# Editing an antibody against a Catenibacterium DUF5055 protein

The target, a DUF5055 domain-containing protein from Catenibacterium: MEKTNSTTIKFAYEGKNYELGYTREIVGKMVGEGFEIEKAAKNPLDAIYELFINSFEMNHQDTDIDTREKILKNLGNKEHLFAVLVEMFSEPIEFLGEPEKNAIEWTV

The starting antibody Fv: VH: EVQLVQSGAEVKKPGESLKISCKGSGYNFTHHFMGWVRQMPGKGLEWMGIIFPQISHARYSPSFQGQVTISADKSISTAYLQWSSLKASDTAMYYCARANLLTISLDFWGQGTLVTVSS VL: DIVMTQSPDSLAVSLGERATINCKSSQSLYSSLFEKSGLAWYQQKPGQPPKLLIYWGSTRASGVPDRFSGSGSGTDFTLTISSLQAEDVAVYYCQQSYNTSITFGQGTKVEIK

The two are predicted to dock like this:
């Protein structure tokens, strides 16, 4: 079924399986609370934290903040993790991007 | 292997436009920052600005804001530095450098593009 | 912008002797999240692009000889070359890597005495 073809991050930790990702609703809530993706280019260390913590909201709303932080501390390859989180955050709103060619012209 | 290959040396006159390039290979271009560094003859390193190609967002040092444009074309893994109107004081070596997203260290550098601006 | 100040501006050291370069930032570069300071060191030999030596204050980049070490935290940092070799003649730069408003120190020229 074509529900969403979003990239997710999957791992096991302390006997539980995790699948992290974003929905349009999660992205909308983060933006409504003041998150800007440009923060990834301005303050990367703050941005990776906010992106990671909120990626649990897709499937793991019950996981408390302390556990999310503990997992972040223990995940390897955080540079790659950051790049993937930025990509995942952007996927639900890609339709807002500028078309690269064959743009539909419109008027008021 | 990671490589950053810059376009060749340029000899220009004041008032001319210029766009130099930096092509990255051997890595995922959109998963790193790309920065530009100026080095005037006999001088130190000057940060010009950075682009995050994944989100098409550039940030500039205050000294270069409004003086240059930094851009990228993700489809060909290439970053650009451009001037609309060169000055003699733009004579310098220009390096591109890849920056790690978290350490923000410049782990790979291009070979440099020498730009000479004289009448 | 975070101002990076290096000392000395130049340094002459005999082969095999220790070279010490200092770098001071105008504000703390410490990240509590990573428990590291956002500070990098570069080497630039004549006619070559810069090369990363040290990142996060004290971590050597791949392929950098053990004689290069970084130390310090917060606002005060040191690059040490424990036994200077002829090929270490270069200009050395520190860089704040705390955020993407990158700034460099003015550089320290190291020469053989």
């Amino acid at each position: 079924m074509e529900k969403t073809n979003s990239t997710t991050i999957k791992f096991a930790y302390e006997g539980k399986n995790y699948e992290l990702g974003y929905t349009r609703e999660i992205v909308g809530k983060m933006v409504g609370e003041g998150f800007e993706i440009e923060k990834a280019a301005k303050n990367p260390l703050d941005a990776i934290y906010e992106l990671f913590i909120n990626s649990f909201e897709m499937n793991h709303q019950d996981t408390d903040i302390d556990t999310r932080e503990k997992i972040l501390k223990n995940l390897g390859n955080k540079e790659h993790l950051f790049a993937v989180l930025v990509e995942m955050f952007s996927e639900p709103i890609e339709f807002l991007g500028e078309p690269e060619k064959n743009a539909i012209e419109w008027t008021v | 292997e990671v490589q950053l290959v810059q376009s060749g040396a340029e000899v220009k006159k004041p008032g001319e436009s210029l766009k130099i390039s930096c092509k990255g290979s051997g890595y995922n271009f959109t998963h790193h920052f790309m920065g530009w560094v100026r080095q005037m003859p006999g001088k130190g390193l000057e940060w010009m600005g950075i682009i995050f190609p994944q989100i098409s967002h550039a940030r500039y040092s205050p000294s270069f804001q409004g003086q240059v444009t930094i851009s990228a074309d993700k489809s060909i893994s290439t970053a650009y530095l451009q001037w609309s109107s060169l000055k003699a004081s733009d004579t310098a070596m220009y390096y591109c450098a890849r920056a790690n997203l978290l350490t923000i260290s410049l782990d790979f550098w291009g070979q440099g593009t020498l730009v000479t601006v004289s009448s | 912008d975070i101002v990076m100040t290096q000392s000395p501006d130049s340094l002459a050291v005999s082969l095999g002797e220790r070279a010490t370069i200092n770098c001071k930032s105008s504000q703390s570069l410490y990240s509590s999240l990573f428990e590291k300071s956002g500070l990098a060191w570069y080497q630039q030999k004549p006619g070559q692009p810069p090369k990363l030596l040290i990142y996060w204050g004290s971590t050597r980049a791949s392929g950098v000889p053990d004689r290069f070490s970084g130390s310090g935290s917060g606002t005060d940092f040191t690059l040490t070359i424990s036994s200077l070799q002829a090929e270490d003649v270069a200009v050395y730069y520190c860089q704040q890597s705390y955020n993407t408003s990158i700034t460099f120190g003015q550089g320290t020229k190291v020469e053989i005495k």

The site is mostly helical, with nonpolar residues such as I37, A40, A41, P44, L45, I48, F82 and V86 among charged ones such as K42, K78, E79 and E87. Antibody residues carry H: (heavy chain) or L: (light chain), target residues have no prefix, and numbering is sequential along each chain.

All structures and binding effects here are computed rather than measured, so they may be mistaken. Each mutant is built on the baseline, the best design so far.

## L:L33D

L:L33, in CDR-L1, grazes L45 and I48. Is the aspartate mutant predicted to outperform the baseline?

No, it underperforms. Aspartate only brushes L45, and although the heavy chain gains hydrogen bonds to E79, H:L102 loses L45 and H:I104 loses P44. A charge probably suits this nonpolar patch poorly.

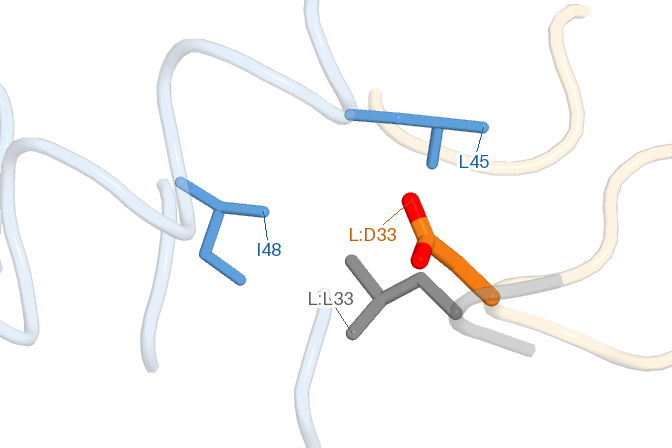
L:L33D beside L45 and I48, with the old side chain gray, the new one orange and target residues blue. In every panel, a dashed line is a polar contact in that particular model; the text follows the consensus of the predictions, so the two can differ.

## L:S31I

L:S31, also in CDR-L1, lightly touches L45. Would an isoleucine mutant be expected to outcompete the baseline?

No, it would plausibly lose. Isoleucine rests against L45 and hydrogen bonds to E79 appear elsewhere, but H:L102 loses its own L45 contact. The added bulk may simply displace a useful neighbor.

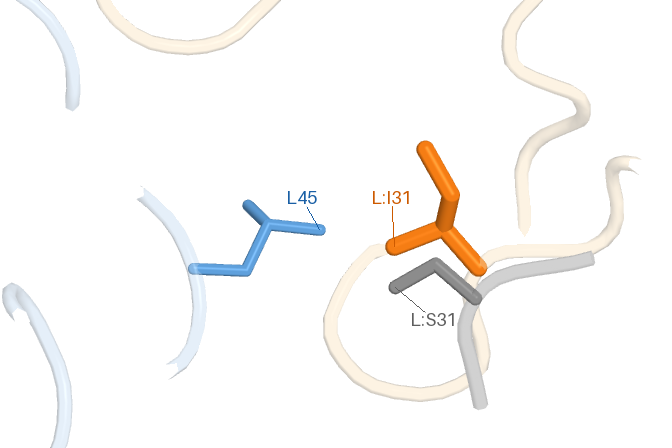
L:S31I with L45.

## H:I55Y

H:I55, in CDR-H2, lies against I37. In the model, does tyrosine tighten or loosen the complex?

It loosens it greatly, leaving no reliable pose from which to read contacts. The large, polar-tipped ring may not fit beside I37.

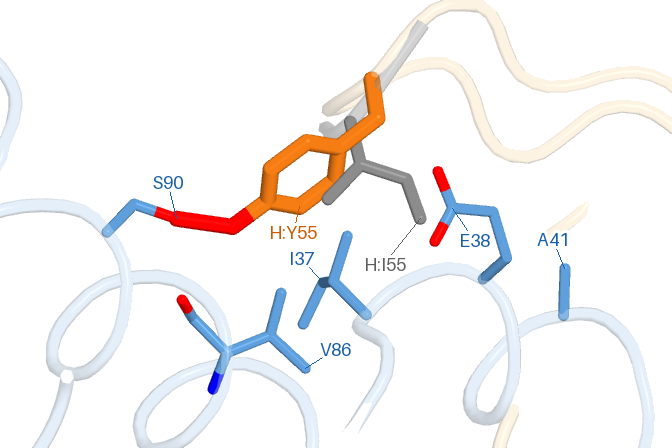
H:I55Y with I37, E38, A41, V86 and S90.

## H:I55F/H:L101A/L:N99P

H:I55 meets I37, H:L101 in CDR-H3 covers F82 and A83, and L:N99 in CDR-L3 skims K42. With all three edited, is the antibody predicted to attach better?

No, far less well, and its placement becomes uncertain. A crowded ring, a shortened nonpolar side chain or a constrained loop could each be responsible.

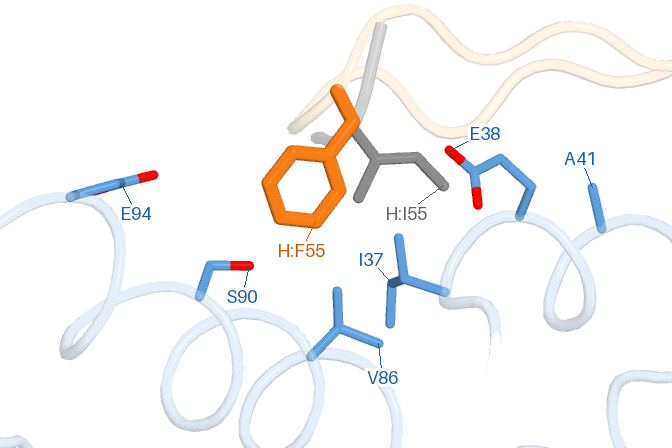
H:I55F with I37, E38, A41, V86, S90 and E94.

## H:L102F

H:L102, in CDR-H3, nestles among L45, I48, K78, E79 and F82. In what direction, if any, would phenylalanine move predicted binding?

Sharply downward, with no dependable pose. A pocket that surrounds leucine so closely probably cannot accommodate a rigid ring.

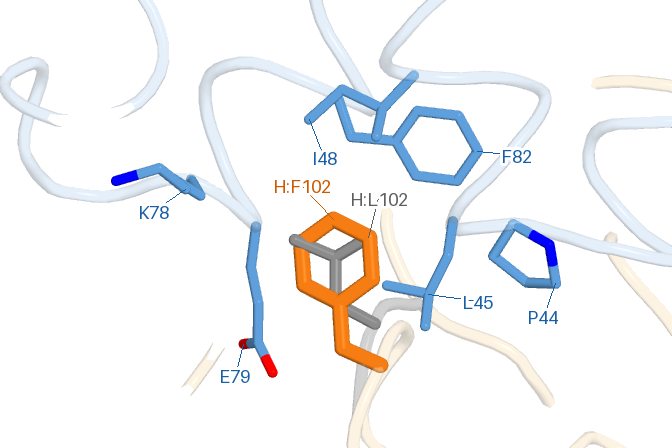
H:L102F with P44, L45, I48, K78, E79 and F82.

## H:F33T/H:L102I/L:S31F

H:F33, in CDR-H1, covers A41 and P44, H:L102 fills its pocket, and L:S31 grazes L45. How would these edits change the modelled interaction?

They would weaken it severely, and the mutant finds no convincing placement. Removing one ring, adding another and rebranching the pocket residue might all hurt, but their effects cannot be separated.

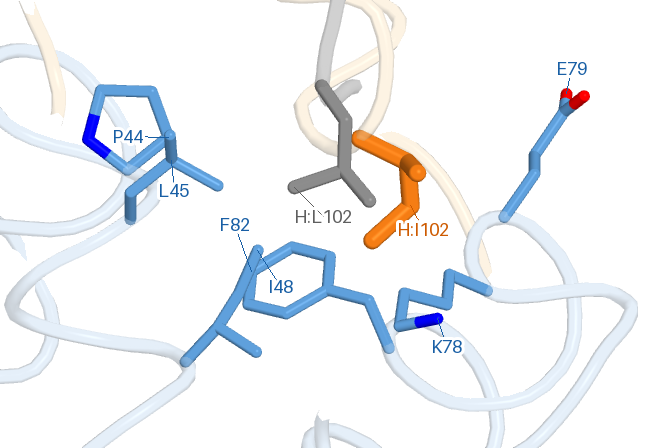
H:L102I with P44, L45, I48, K78, E79 and F82.

## H:R59I

H:R59, in CDR-H2, leans on A41 and K42. Does the isoleucine mutant outperform the baseline in predicted binding?

Yes, it does, and it becomes the baseline. Isoleucine touches the same residues, so the gain may come from keeping that packing while removing a positive charge near K42.

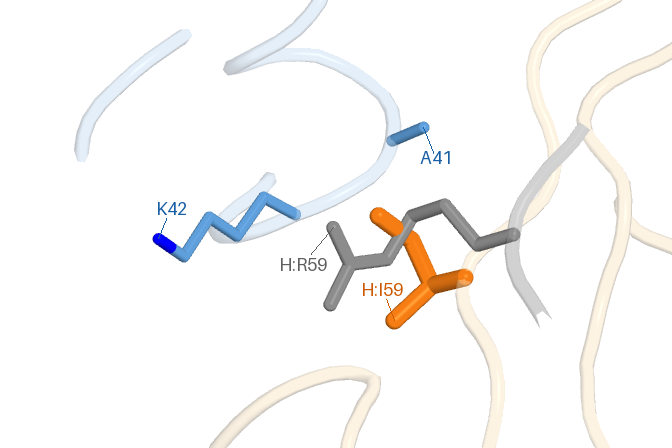
H:R59I with A41 and K42.

## H:N100P

H:N100, in CDR-H3, rests against E79. Would a proline mutant be expected to outcompete the baseline?

Yes, plausibly it would, and the edit is kept. Proline still meets E79, the H:L101 backbone now hydrogen-bonds to E79, and H:H31 bonds to E87. H:Q54 loses its hold on A83 and V86, and H:I104 on P44. Proline may steady the loop in a shape that presents its backbone to the glutamate.

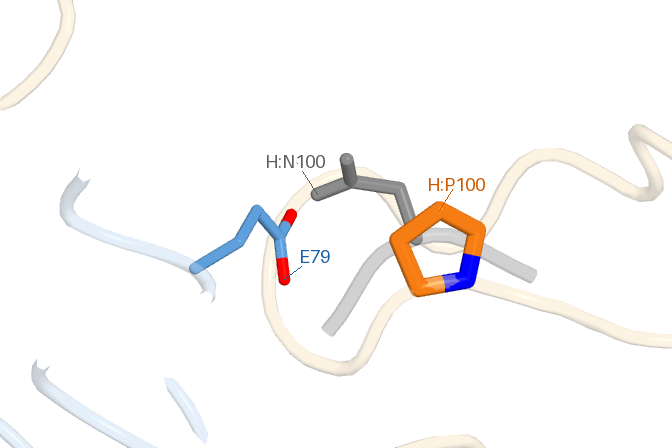
H:N100P with E79.

## H:Q54L/H:I104M/L:S97A

H:Q54 in CDR-H2 now only grazes V86 and E87, H:I104 in CDR-H3 skims P44, and L:S97 in CDR-L3 has no lasting target contact. Do these edits tighten or loosen the modelled complex?

They tighten it, and all three are carried forward. Leucine settles against V86 and E87, methionine reaches P44 and L45, and alanine stays clear of the target. L:L33 gains K73 and L:T100 adds a backbone bond with K42, while H:T103 loses a bond to E79. Fuller nonpolar packing is a likely reason, though no single edit can take the credit.

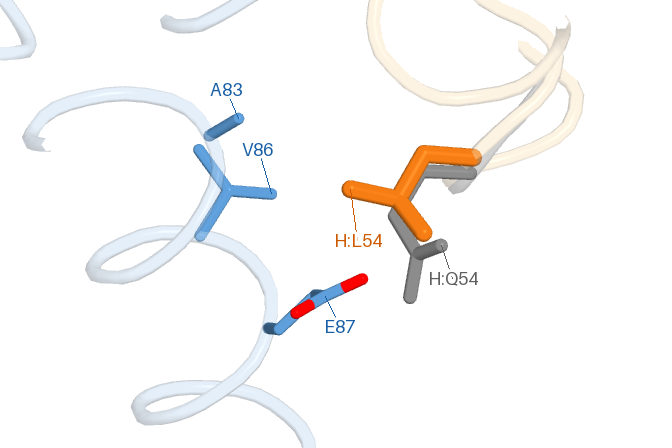
H:Q54L with A83, V86 and E87.

## H:I55L

H:I55 still sits against I37. With leucine there, is the antibody predicted to attach better?

No, about as before, so the baseline stays. Leucine keeps I37 and adds V86 without clear benefit. The position seems to accept either aliphatic shape at this size.

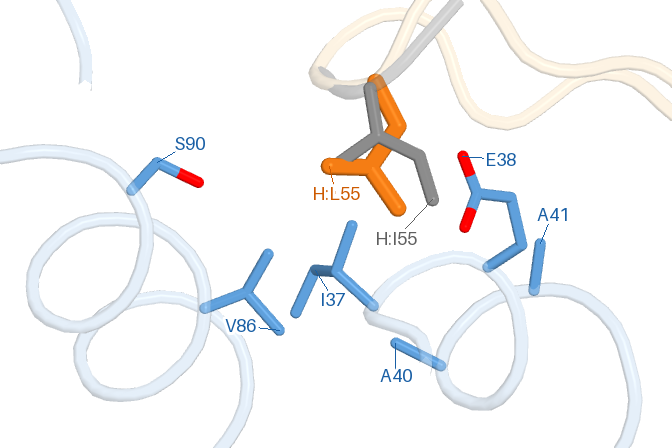
H:I55L with I37, E38, A40, A41, V86 and S90.

## H:F52I

H:F52, in CDR-H2, spans A40, A41 and V86. Which way, if any, would isoleucine move predicted binding?

Steeply downward. Of those partners only A41 remains, and new contacts elsewhere with E79 and K78 do not compensate. Isoleucine, which branches close to the backbone, probably covers this shallow surface poorly.

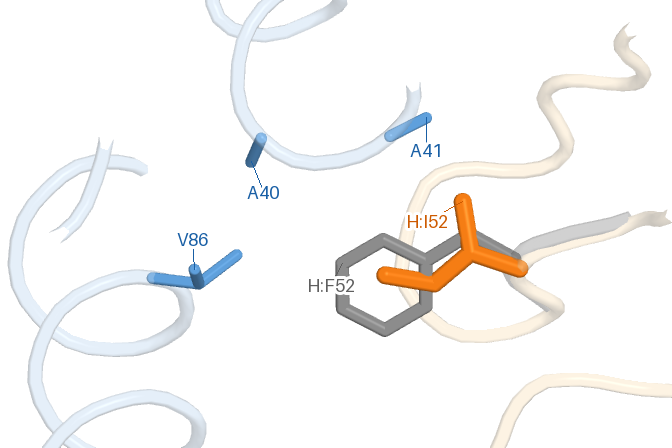
H:F52I with A40, A41 and V86.

## H:F33P/H:L101P/H:T103V

H:F33 covers A41 and P44, H:L101 lies on F82 and A83, and the backbones of H:L101 and H:T103 bond to E79. How would these edits change the computed interaction?

They would weaken it. H:P33 loses steady contact. H:P101 touches E79 and A83 but gives up F82 and, lacking a backbone NH, its hydrogen bond. H:V103 keeps its own bond. H:F52 and H:M104 also shed contacts, while L:E35 gains a salt bridge to K73. The prolines look the likelier culprits, but neither is tested alone.

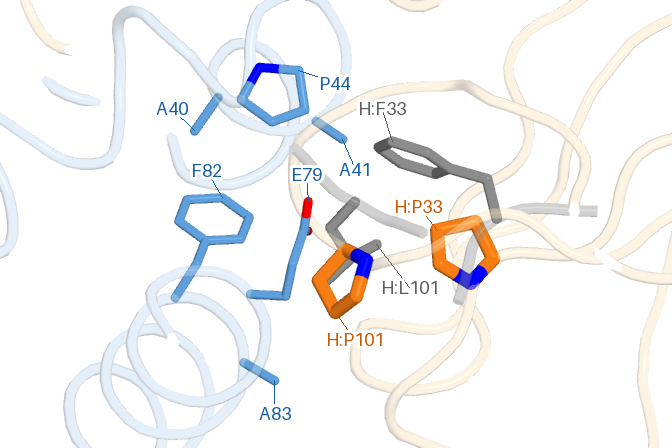
H:L101P and H:F33P with A40, A41, P44, E79, F82 and A83.

## H:F52L

The baseline's H:F52 ring touches A40, A41 and V86. Is a leucine mutant predicted to outperform it?

No, they perform alike, and phenylalanine stays. Leucine loses V86 but, unlike isoleucine, holds both alanines. This suggests that reaching A40 matters more than having a ring.

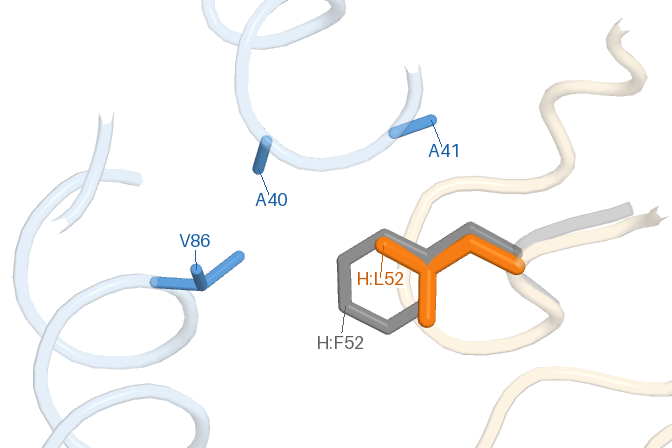
H:F52L with A40, A41 and V86.

## H:I55V/L:Y98F/L:N99L

H:I55 contacts I37, while in CDR-L3 L:Y98 meets L45 and L:N99 brushes K42 and N43. Would this mutant be expected to outcompete the baseline?

No, it would plausibly lose. Valine keeps I37, but neither new light-chain residue holds the target steadily. H:M104, L:L33 and L:T100 lose contacts too, despite gains elsewhere at K42, K73 and E79. A shift in CDR-L3 may be the cause, although the edits are not isolated.

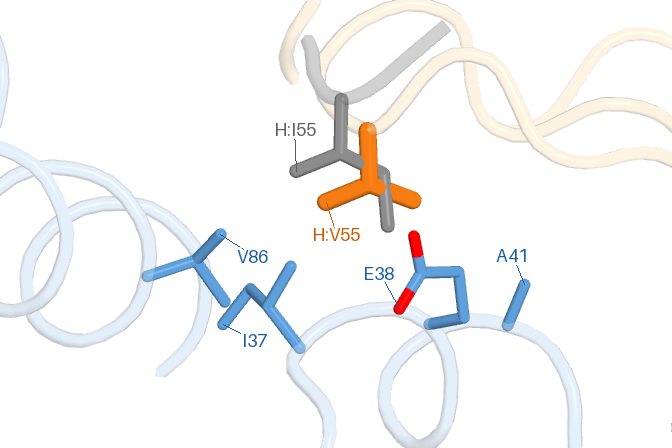
H:I55V with I37, E38, A41 and V86.

## H:I59R

H:I59 lies against A41 and K42. In the model, does restoring arginine tighten or loosen the complex?

Neither; it is about unchanged, and isoleucine stays. Arginine keeps both contacts but puts a like charge near K42, and L:L33 loses K73. The contacts do not explain why isoleucine's earlier advantage fades, so the charge argument deserves caution.

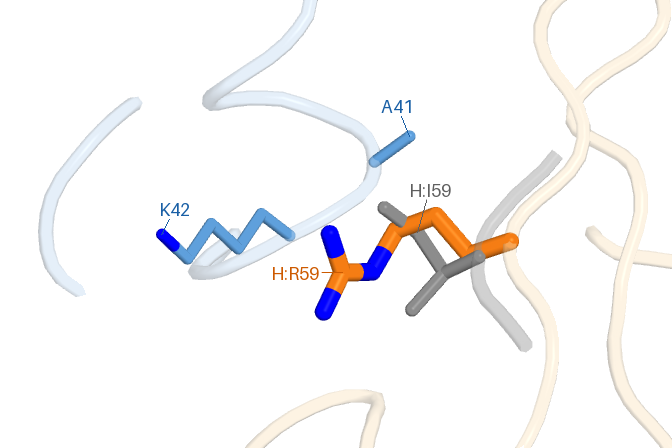
H:I59R with A41 and K42.

## H:L102G

H:L102 is enclosed by P44, L45, I48, K78, E79 and F82, and its backbone bonds to E79. With glycine there, is the antibody predicted to attach better?

No, far less well. Glycine merely skims L45 and E79, the backbone bonds from H:L101 through H:T103 to E79 vanish, and H:F52 loses A40. Leucine apparently both fills the pocket and positions the loop.

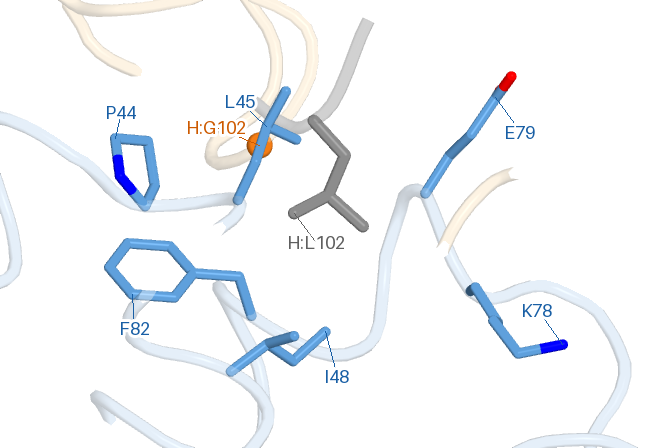
H:L102G with P44, L45, I48, K78, E79 and F82.

## L:T100N

L:T100, in CDR-L3, hydrogen-bonds to the backbones of A41 and K42 and presses against A41 and P44. In what direction, if any, would asparagine move predicted binding?

Downward. Asparagine still bonds to both backbones and touches K42, but loses the A41 and P44 packing and a backbone-to-backbone bond with K42. H:L102 and H:M104 also release L45. Threonine's compact pairing of hydroxyl and methyl probably fits better.

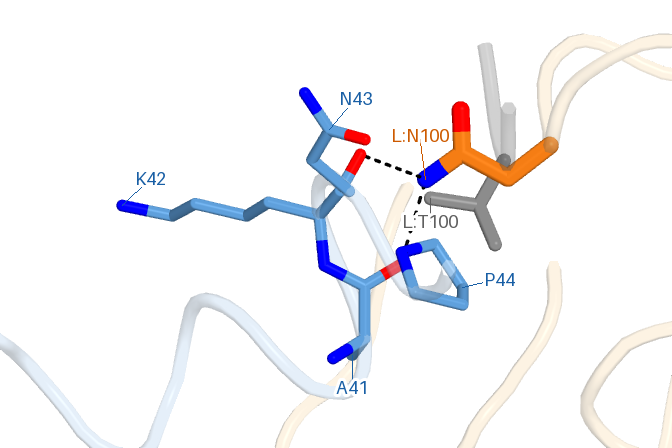
L:T100N with A41, K42, N43 and P44.

## H:H31R

H:H31, in CDR-H1, touches A83 and hydrogen-bonds to E87. How would arginine change the modelled interaction?

It likely wouldn't change it, so histidine stays. Arginine keeps A83, forms a salt bridge with E87 and bonds to the target's H80. The cost of taking a flexible, charged side chain out of water may cancel those gains.

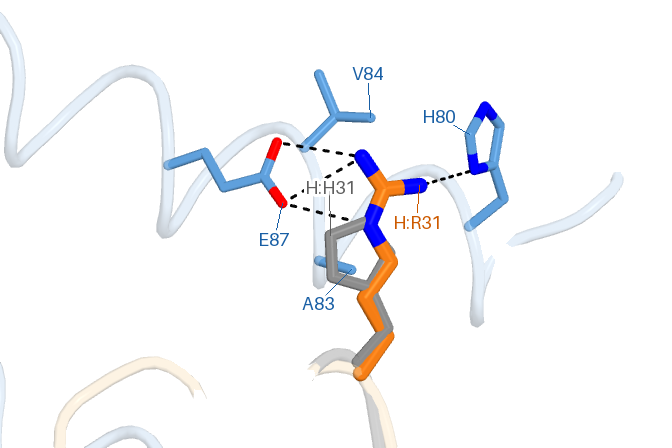
H:H31R with target residues H80, A83, V84 and E87.

## The resulting design

The best design carries H:Q54L/H:R59I/H:N100P/H:I104M/L:S97A. It is predicted to bind far better than the start, with a confidently modelled interface.

Its sequence: VH: EVQLVQSGAEVKKPGESLKISCKGSGYNFTHHFMGWVRQMPGKGLEWMGIIFPLISHAIYSPSFQGQVTISADKSISTAYLQWSSLKASDTAMYYCARAPLLTMSLDFWGQGTLVTVSS VL: DIVMTQSPDSLAVSLGERATINCKSSQSLYSSLFEKSGLAWYQQKPGQPPKLLIYWGSTRASGVPDRFSGSGSGTDFTLTISSLQAEDVAVYYCQQAYNTSITFGQGTKVEIK

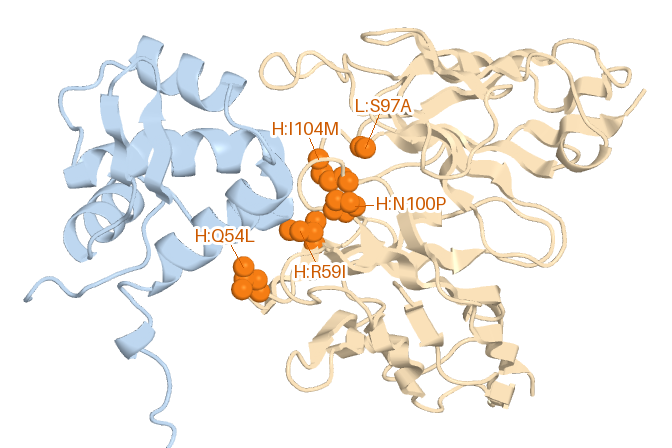
The whole final complex, with the target pale blue, the antibody pale orange and side chains that differ from the start as orange spheres.

## What this target wants

The predictions favor closely fitted nonpolar side chains backed by backbone hydrogen bonds. At the center, H:L102 fills the pocket lined by P44, L45, I48 and F82, where both phenylalanine and glycine fare far worse. Proline is favored at H:100, with the next three backbone positions free to bond to E79.

On the neighboring surface, the models prefer phenylalanine or leucine at H:52 to cover A40 and A41, isoleucine or leucine at H:55 against I37, and threonine at L:100 to combine packing with bonds to the target backbone. H:L54 near V86 and H:M104 over P44 and L45 are supported only as a group with L:A97. H:F33 and H:L101 seem worth keeping, though they are only ever replaced alongside other edits. Isoleucine at H:59 helps in one setting and is neutral in another, and H:31 accepts histidine or arginine.

The predictions argue against rings at H:55 or H:102, isoleucine at H:52, and extra bulk at L:31 or an acid at L:33 beside L45. Added contacts, even a salt bridge, do not reliably improve predicted binding, especially when existing packing is lost.